# Fitting a helical minibinder to a surface of mixed charge and aromatic rings

This site poses a mixed chemical problem: aromatic and aliphatic side chains that invite burial lie among lysines, glutamates and backbone groups that need polar partners. The target is a pyridoxamine 5'-phosphate oxidase N-terminal domain-containing protein from Mycobacteriales. All structures and binding effects here are computed, and only experiments could confirm them.

Target sequence: MPLSVSEREQFLSEPHIAALSVSAGESRGPLTVPIWYQYAAGGDLWVLTGAGSEKARLIEAAGRFTMMVERVDPTVRYVSVEGAVARTVPGTDAQLREITERYLAPEKVDAYLDFARAELGEQVAIYLRPEHWRSADMGAA

Starting binder, 80 residues: SQELVEALIAGAQATVASALEKAAAGDPSDRDDLEMLGPYAALLRKEGEKVGSPRADEMIDFLISEENMELLREAPKKAQ

This is the structural model for those sequences.
């Protein structure tokens, strides 16, 4: 069964590991990779990624991308959302901490922030405007 | 399950190994691999908590550790 508007927005607001998918041109299938994201109901979704990353370059070229999240317990459910890039801006330390706190235990956060600052380079925040949704709850697995 | 936790540990280790190989070869996509370590750490947390795995917690600590950062910094890298 498809999800209601409130159900799909609530599910997307939970910190699932998302599959990001973006066009890689006519001669290749899309780039599809796991990623962290932030989303609040009614707003734009955003991700952080390296400013020179393959993800960032392909998203800029395509002007749009897809995010899909899922779970298998207590029921099998997915939400997929696709839309245009609303904006790309420099990522901030506050955004890095915010998204890290969504996904990691509190005691791991500071170490992850040190790692990210040392190894991942300059970050951008890329905002997706939700335009097209797909969803289903398929019941218990 | 404990089996899923072990698979995630193996996947995270392979991702670090891939990043090191790419760094040694001068392939700039090593940072793309390193960006996957966050998602691996989050999955290890989620699945490790379900089964109470100290190995999952230890792997998270290694992935974000100064030791791992030193390995990445010391890998041979070609000039651009």

The binder's second helix runs across the target's Trp36, reaching Lys55 at one end and Tyr103 at the other. Its third helix meets the target around Lys108, and its fourth around Phe115 and Glu119.

## Glutamate in place of Asp32

Once glutamate replaces Asp32 in the second helix, the design is predicted to become a weaker binder. The aspartate sits near a like charge, the target's Glu54. Glutamate reaches the target's Ser53, hydrogen-bonds to the backbone of Glu54 and Lys55, and forms a salt bridge with Lys55. However, the like charges remain close, and binder Ala42 loses contact with target Ile17, which may outweigh the gains. The starting design remains the running best.

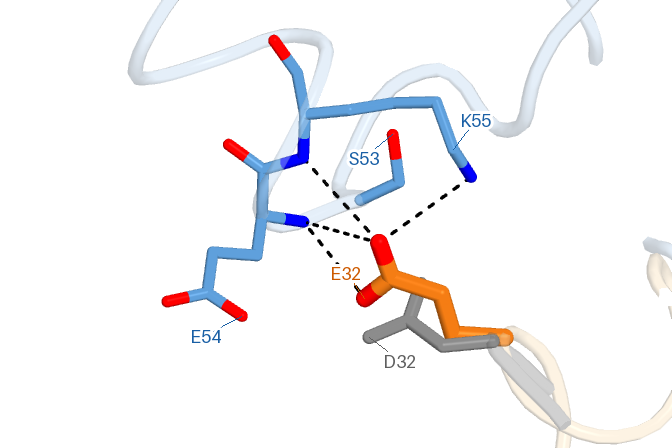
Glutamate (orange) in place of Asp32 (gray), with the target's Ser53, Glu54 and Lys55 in blue. These views use one predicted model apiece and draw its polar contacts as dashes; the discussion ignores those that don't recur across predictions.

## Leucine in place of Asn68

With leucine in place of Asn68, engagement with the target likely intensifies greatly. The asparagine, in the fourth helix, has no lasting target contact, and leucine only grazes the target's Phe115. Elsewhere, binder Leu34 now rests against that ring, and binder Arg31 hydrogen-bonds to the backbone of target Glu119. The benefit may therefore be indirect, with a nonpolar residue helping the helices settle around the ring. This design becomes the running best.

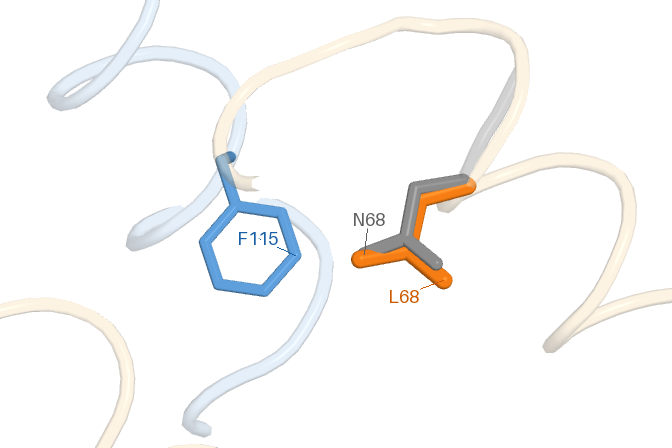
Leucine in place of Asn68, with the target's Phe115.

## Asparagine in place of Asp61

The form with asparagine in place of Asp61 is predicted to grip the target about as tightly as the running best. This third-helix position trades a salt bridge with the target's Lys108 for a hydrogen bond. A neutral partner may suffice because binder Asp57 also pairs with that lysine. Asp61 stays.

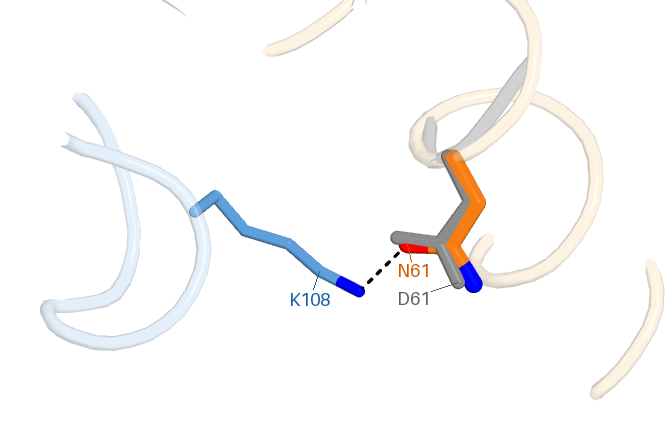
Asparagine in place of Asp61, with the target's Lys108.

## Valine in place of Arg45

With valine in place of Arg45, binding is expected to decrease sharply relative to the running best. From the second helix, arginine hydrogen-bonds to the backbone of the target's Tyr103 and lies against Leu104 and Ala105. Short, nonpolar valine keeps none of these contacts, which probably explains the loss, and its branched shape also suits helices poorly. Arg45 stays.

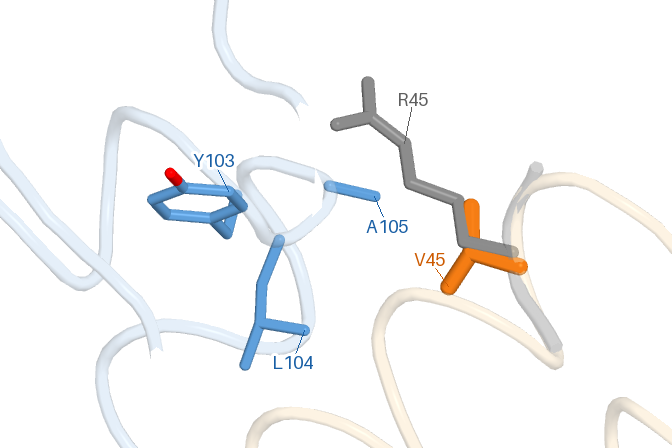
Valine in place of Arg45, with the target's Tyr103, Leu104 and Ala105.

## Arginine in place of Pro76

Against the running best, arginine in place of Pro76 likely wins on binding. Proline makes no persistent target contact from this spot in the fourth helix, whereas arginine forms a salt bridge with the target's Glu119. The charge pair is a plausible cause, though removing proline may also steady the helix. Arg76 is carried forward alongside Leu68.

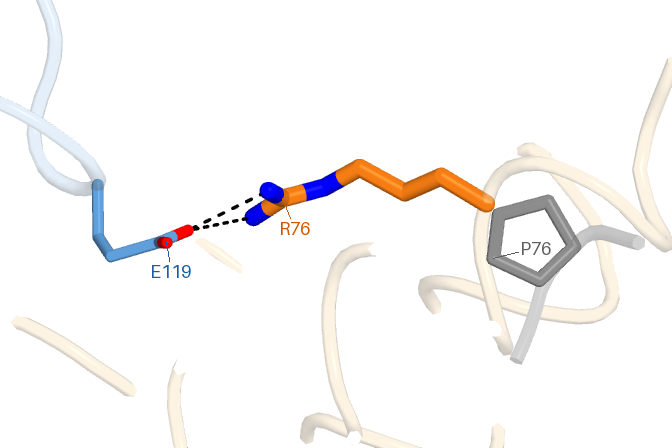
Arginine in place of Pro76, with the target's Glu119.

## Glutamate in place of Asp32, with Leu68 and Arg76

Once glutamate replaces Asp32 in this newer background, the modelled binder becomes neither tighter nor weaker. Glutamate again touches the target's Ser53, bonds to the Glu54 backbone and pairs with Lys55. This time the close approach of like charges disappears and no contact is lost elsewhere, perhaps explaining why it does no harm. The change is not kept.

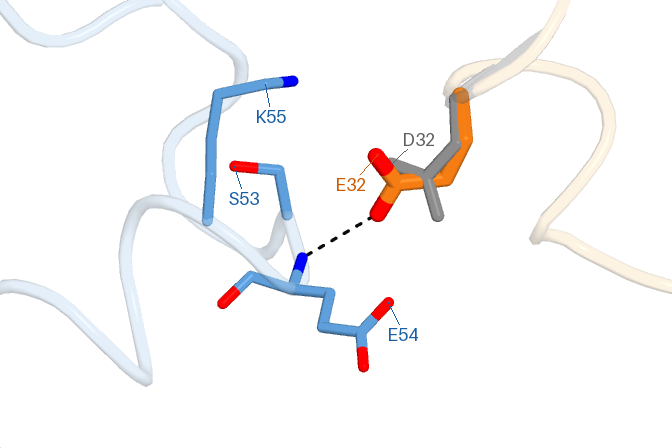
Glutamate in place of Asp32, with the target's Ser53, Glu54 and Lys55.

## Tyrosine in place of Arg31

With tyrosine in place of Arg31, engagement with the target likely fades. This second-helix arginine bonds to the backbone of the target's Glu119 and leans on Leu120. Tyrosine contacts the target's Gly50 and Leu120 and hydrogen-bonds to both backbones and to Gln123, but binder Glu35 loses its packing against target Thr49. That disturbance, or the loss of positive charge near an acidic residue, may cost more than the new bonds return. Arg31 stays.

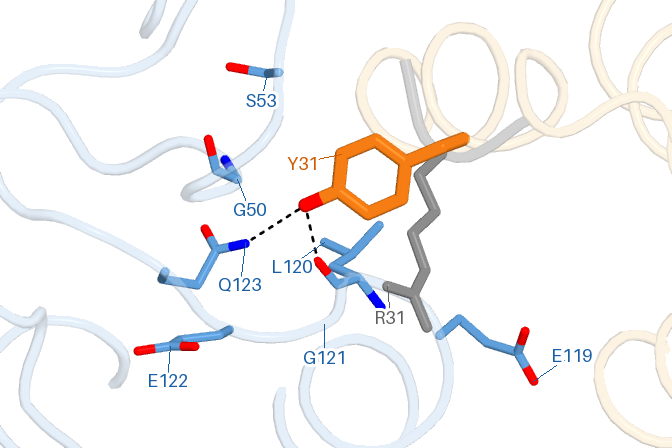
Tyrosine in place of Arg31, with target residues including Gly50, Glu119, Leu120 and Gln123.

## Methionine in place of Leu72

The form with methionine in place of Leu72 is expected to hold the target about as tightly as the running best. Either side chain lies against the target's Glu119 from the fourth helix, as suits two nonpolar residues of similar size. An added contact between binder Glu35 and target Leu120 brings no evident benefit, and Leu72 stays.

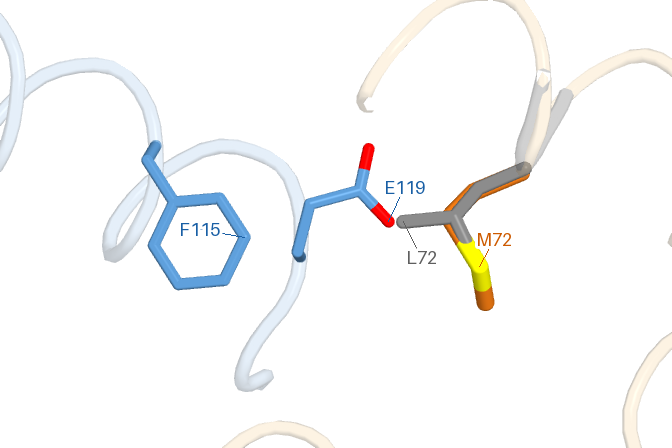
Methionine in place of Leu72, with the target's Phe115 and Glu119.

## Leucine in place of Ala41

With leucine in place of Ala41, binding is expected to stay level with the running best. Alanine, in the second helix, just brushes the target's Leu104. Leucine fits against both Leu104 and Tyr112, and binder Leu72 gains contact with target Phe115. Meanwhile, binder Pro39 and Ala42 lose their packing on target Trp36, so the bulk seems to exchange one set of contacts for another. Ala41 stays.

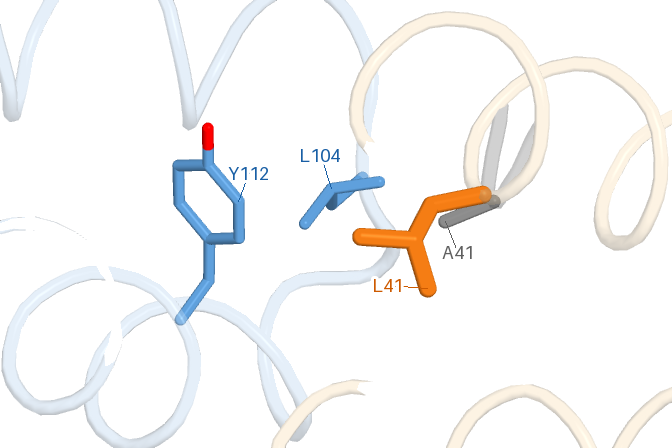
Leucine in place of Ala41, with the target's Leu104 and Tyr112.

## Threonine in place of Ile64

Against the running best, threonine in place of Ile64 likely ties on binding. From the third helix, isoleucine touches the target's Lys108, Ala111 and Tyr112. The smaller threonine keeps the alanine and tyrosine contacts, suggesting that packing against the lysine adds little here. Ile64 stays.

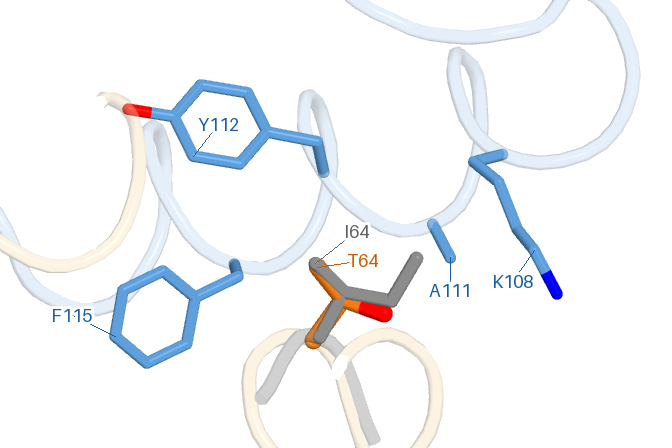
Threonine in place of Ile64, with the target's Lys108, Ala111, Tyr112 and Phe115.

## Methionine in place of Leu43

Once methionine replaces Leu43, the binder is predicted to be neither tighter nor weaker. Both reach the target's Ile17 from the second helix, and either apparently supplies enough nonpolar surface. Leu43 stays.

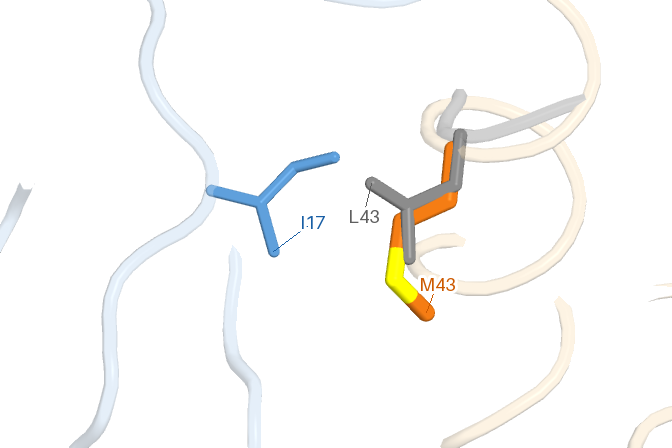
Methionine in place of Leu43, with the target's Ile17.

## Lysine in place of Met69

With lysine in place of Met69, engagement likely remains steady. Lysine preserves this fourth-helix position's contacts with the target's Phe115 and Glu119 and adds Ala118, while binder Leu72 also reaches the ring. Its hydrocarbon stem probably stands in for methionine, and its charged tip finds no salt bridge. Met69 stays.

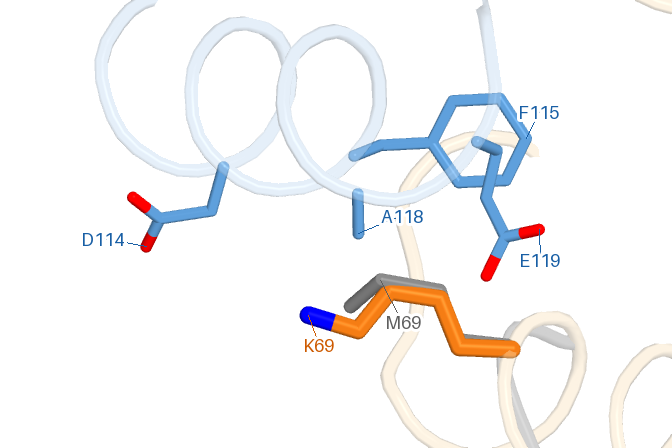
Lysine in place of Met69, with the target's Asp114, Phe115, Ala118 and Glu119.

## Methionine in place of Leu37

The form with methionine in place of Leu37 has about the same computed grip as the running best. Each side chain meets the target's Phe115 from the second helix, so nonpolar cover may matter more than exact shape. Leu37 stays.

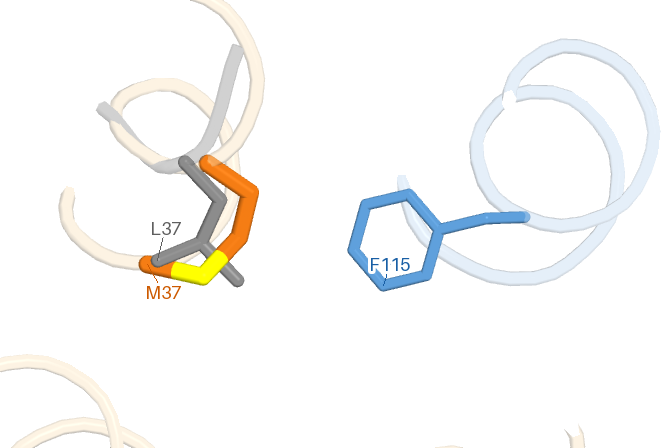
Methionine in place of Leu37, with the target's Phe115.

## Tryptophan in place of Asp61

With tryptophan in place of Asp61, binding is expected to match the running best. The salt bridge to the target's Lys108 gives way to packing against Glu107 and Lys108. The broad ring may compensate, or, as asparagine suggests, the charge pair may be dispensable. Asp61 stays.

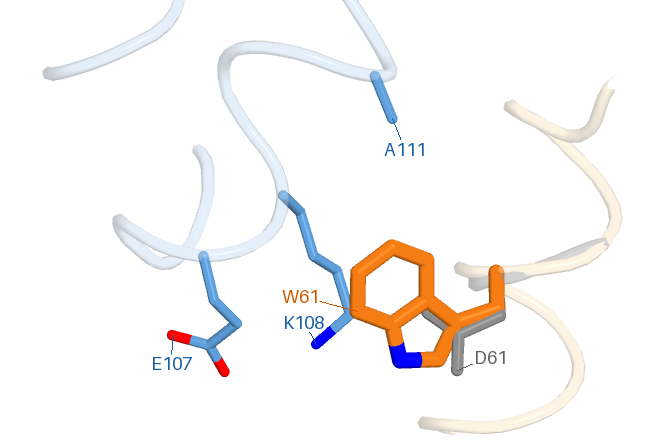
Tryptophan in place of Asp61, with the target's Glu107, Lys108 and Ala111.

## Methionine in place of Arg73

Against the running best, methionine in place of Arg73 likely ties on binding. This fourth-helix arginine pairs with the target's Glu119 in the starting design but only skims it in the running best, where binder Arg76 supplies the salt bridge. Methionine makes no lasting contact, and there seems little left to lose. Arg73 stays.

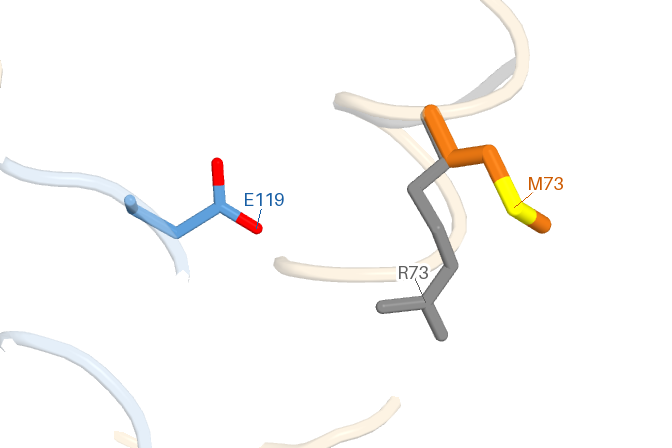
Methionine in place of Arg73, with the target's Glu119.

## Leucine in place of Glu35

Once leucine replaces Glu35, the design is predicted to become a weaker binder. This second-helix glutamate hydrogen-bonds to the target's Thr49 and the Gly50 backbone, and forms a salt bridge with Lys55. Leucine touches the target's Gly50 and Leu120 but cannot make those polar bonds. A new hydrogen bond from binder Arg31 to the backbone of target Ala51 apparently fails to compensate. Glu35 stays.

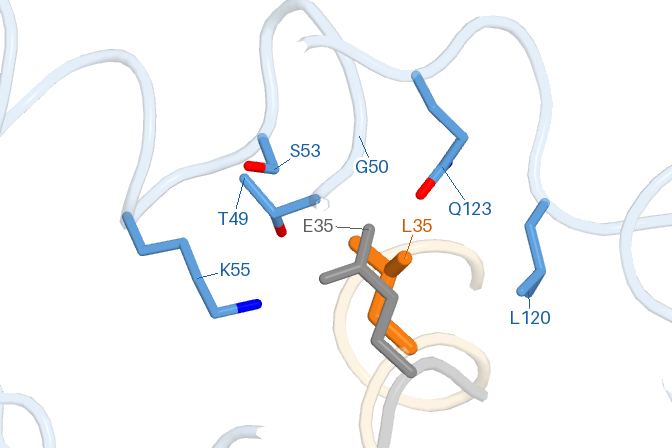
Leucine in place of Glu35, with target residues including Thr49, Gly50, Lys55 and Leu120.

## What this target wants from a binder

The best design overall carries leucine in place of Asn68 and arginine in place of Pro76. It is predicted to bind far better than the start, and its interface is modelled with confidence.

Final sequence: SQELVEALIAGAQATVASALEKAAAGDPSDRDDLEMLGPYAALLRKEGEKVGSPRADEMIDFLISEELMELLREARKKAQ

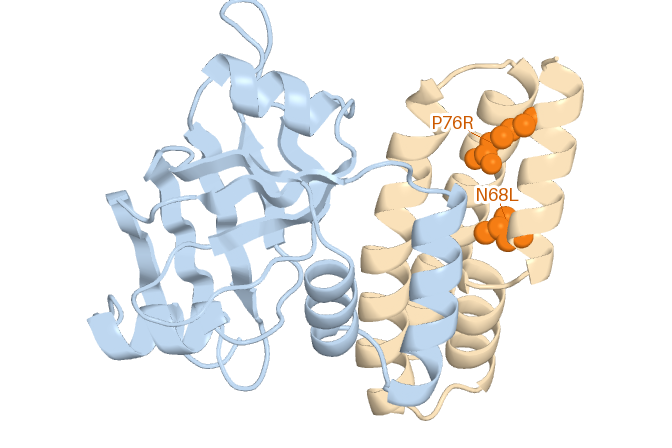
The final complex, with the target pale blue, the binder pale orange, and binder Leu68 and Arg76 as orange spheres.

The predictions favor long, charged side chains on the binder's second helix: Arg45 for the backbone of target Tyr103, Glu35 for target Thr49, Gly50 and Lys55, and Arg31 for the backbone of target Glu119. On the fourth helix, they favor Leu68 near the nonpolar cluster around target Phe115, and Arg76 opposite target Glu119.

Binder positions 37, 43 and 72 accept leucine or methionine, and positions 41, 61, 64, 69 and 73 tolerate the changes tried without predicted gain. The predictions argue against valine at 45 above all, and also against leucine at 35 and tyrosine at 31, while glutamate at 32 is neutral at best. Extra contacts alone are a poor guide here, so the favored changes are those that leave the second helix's polar bonds and packing intact.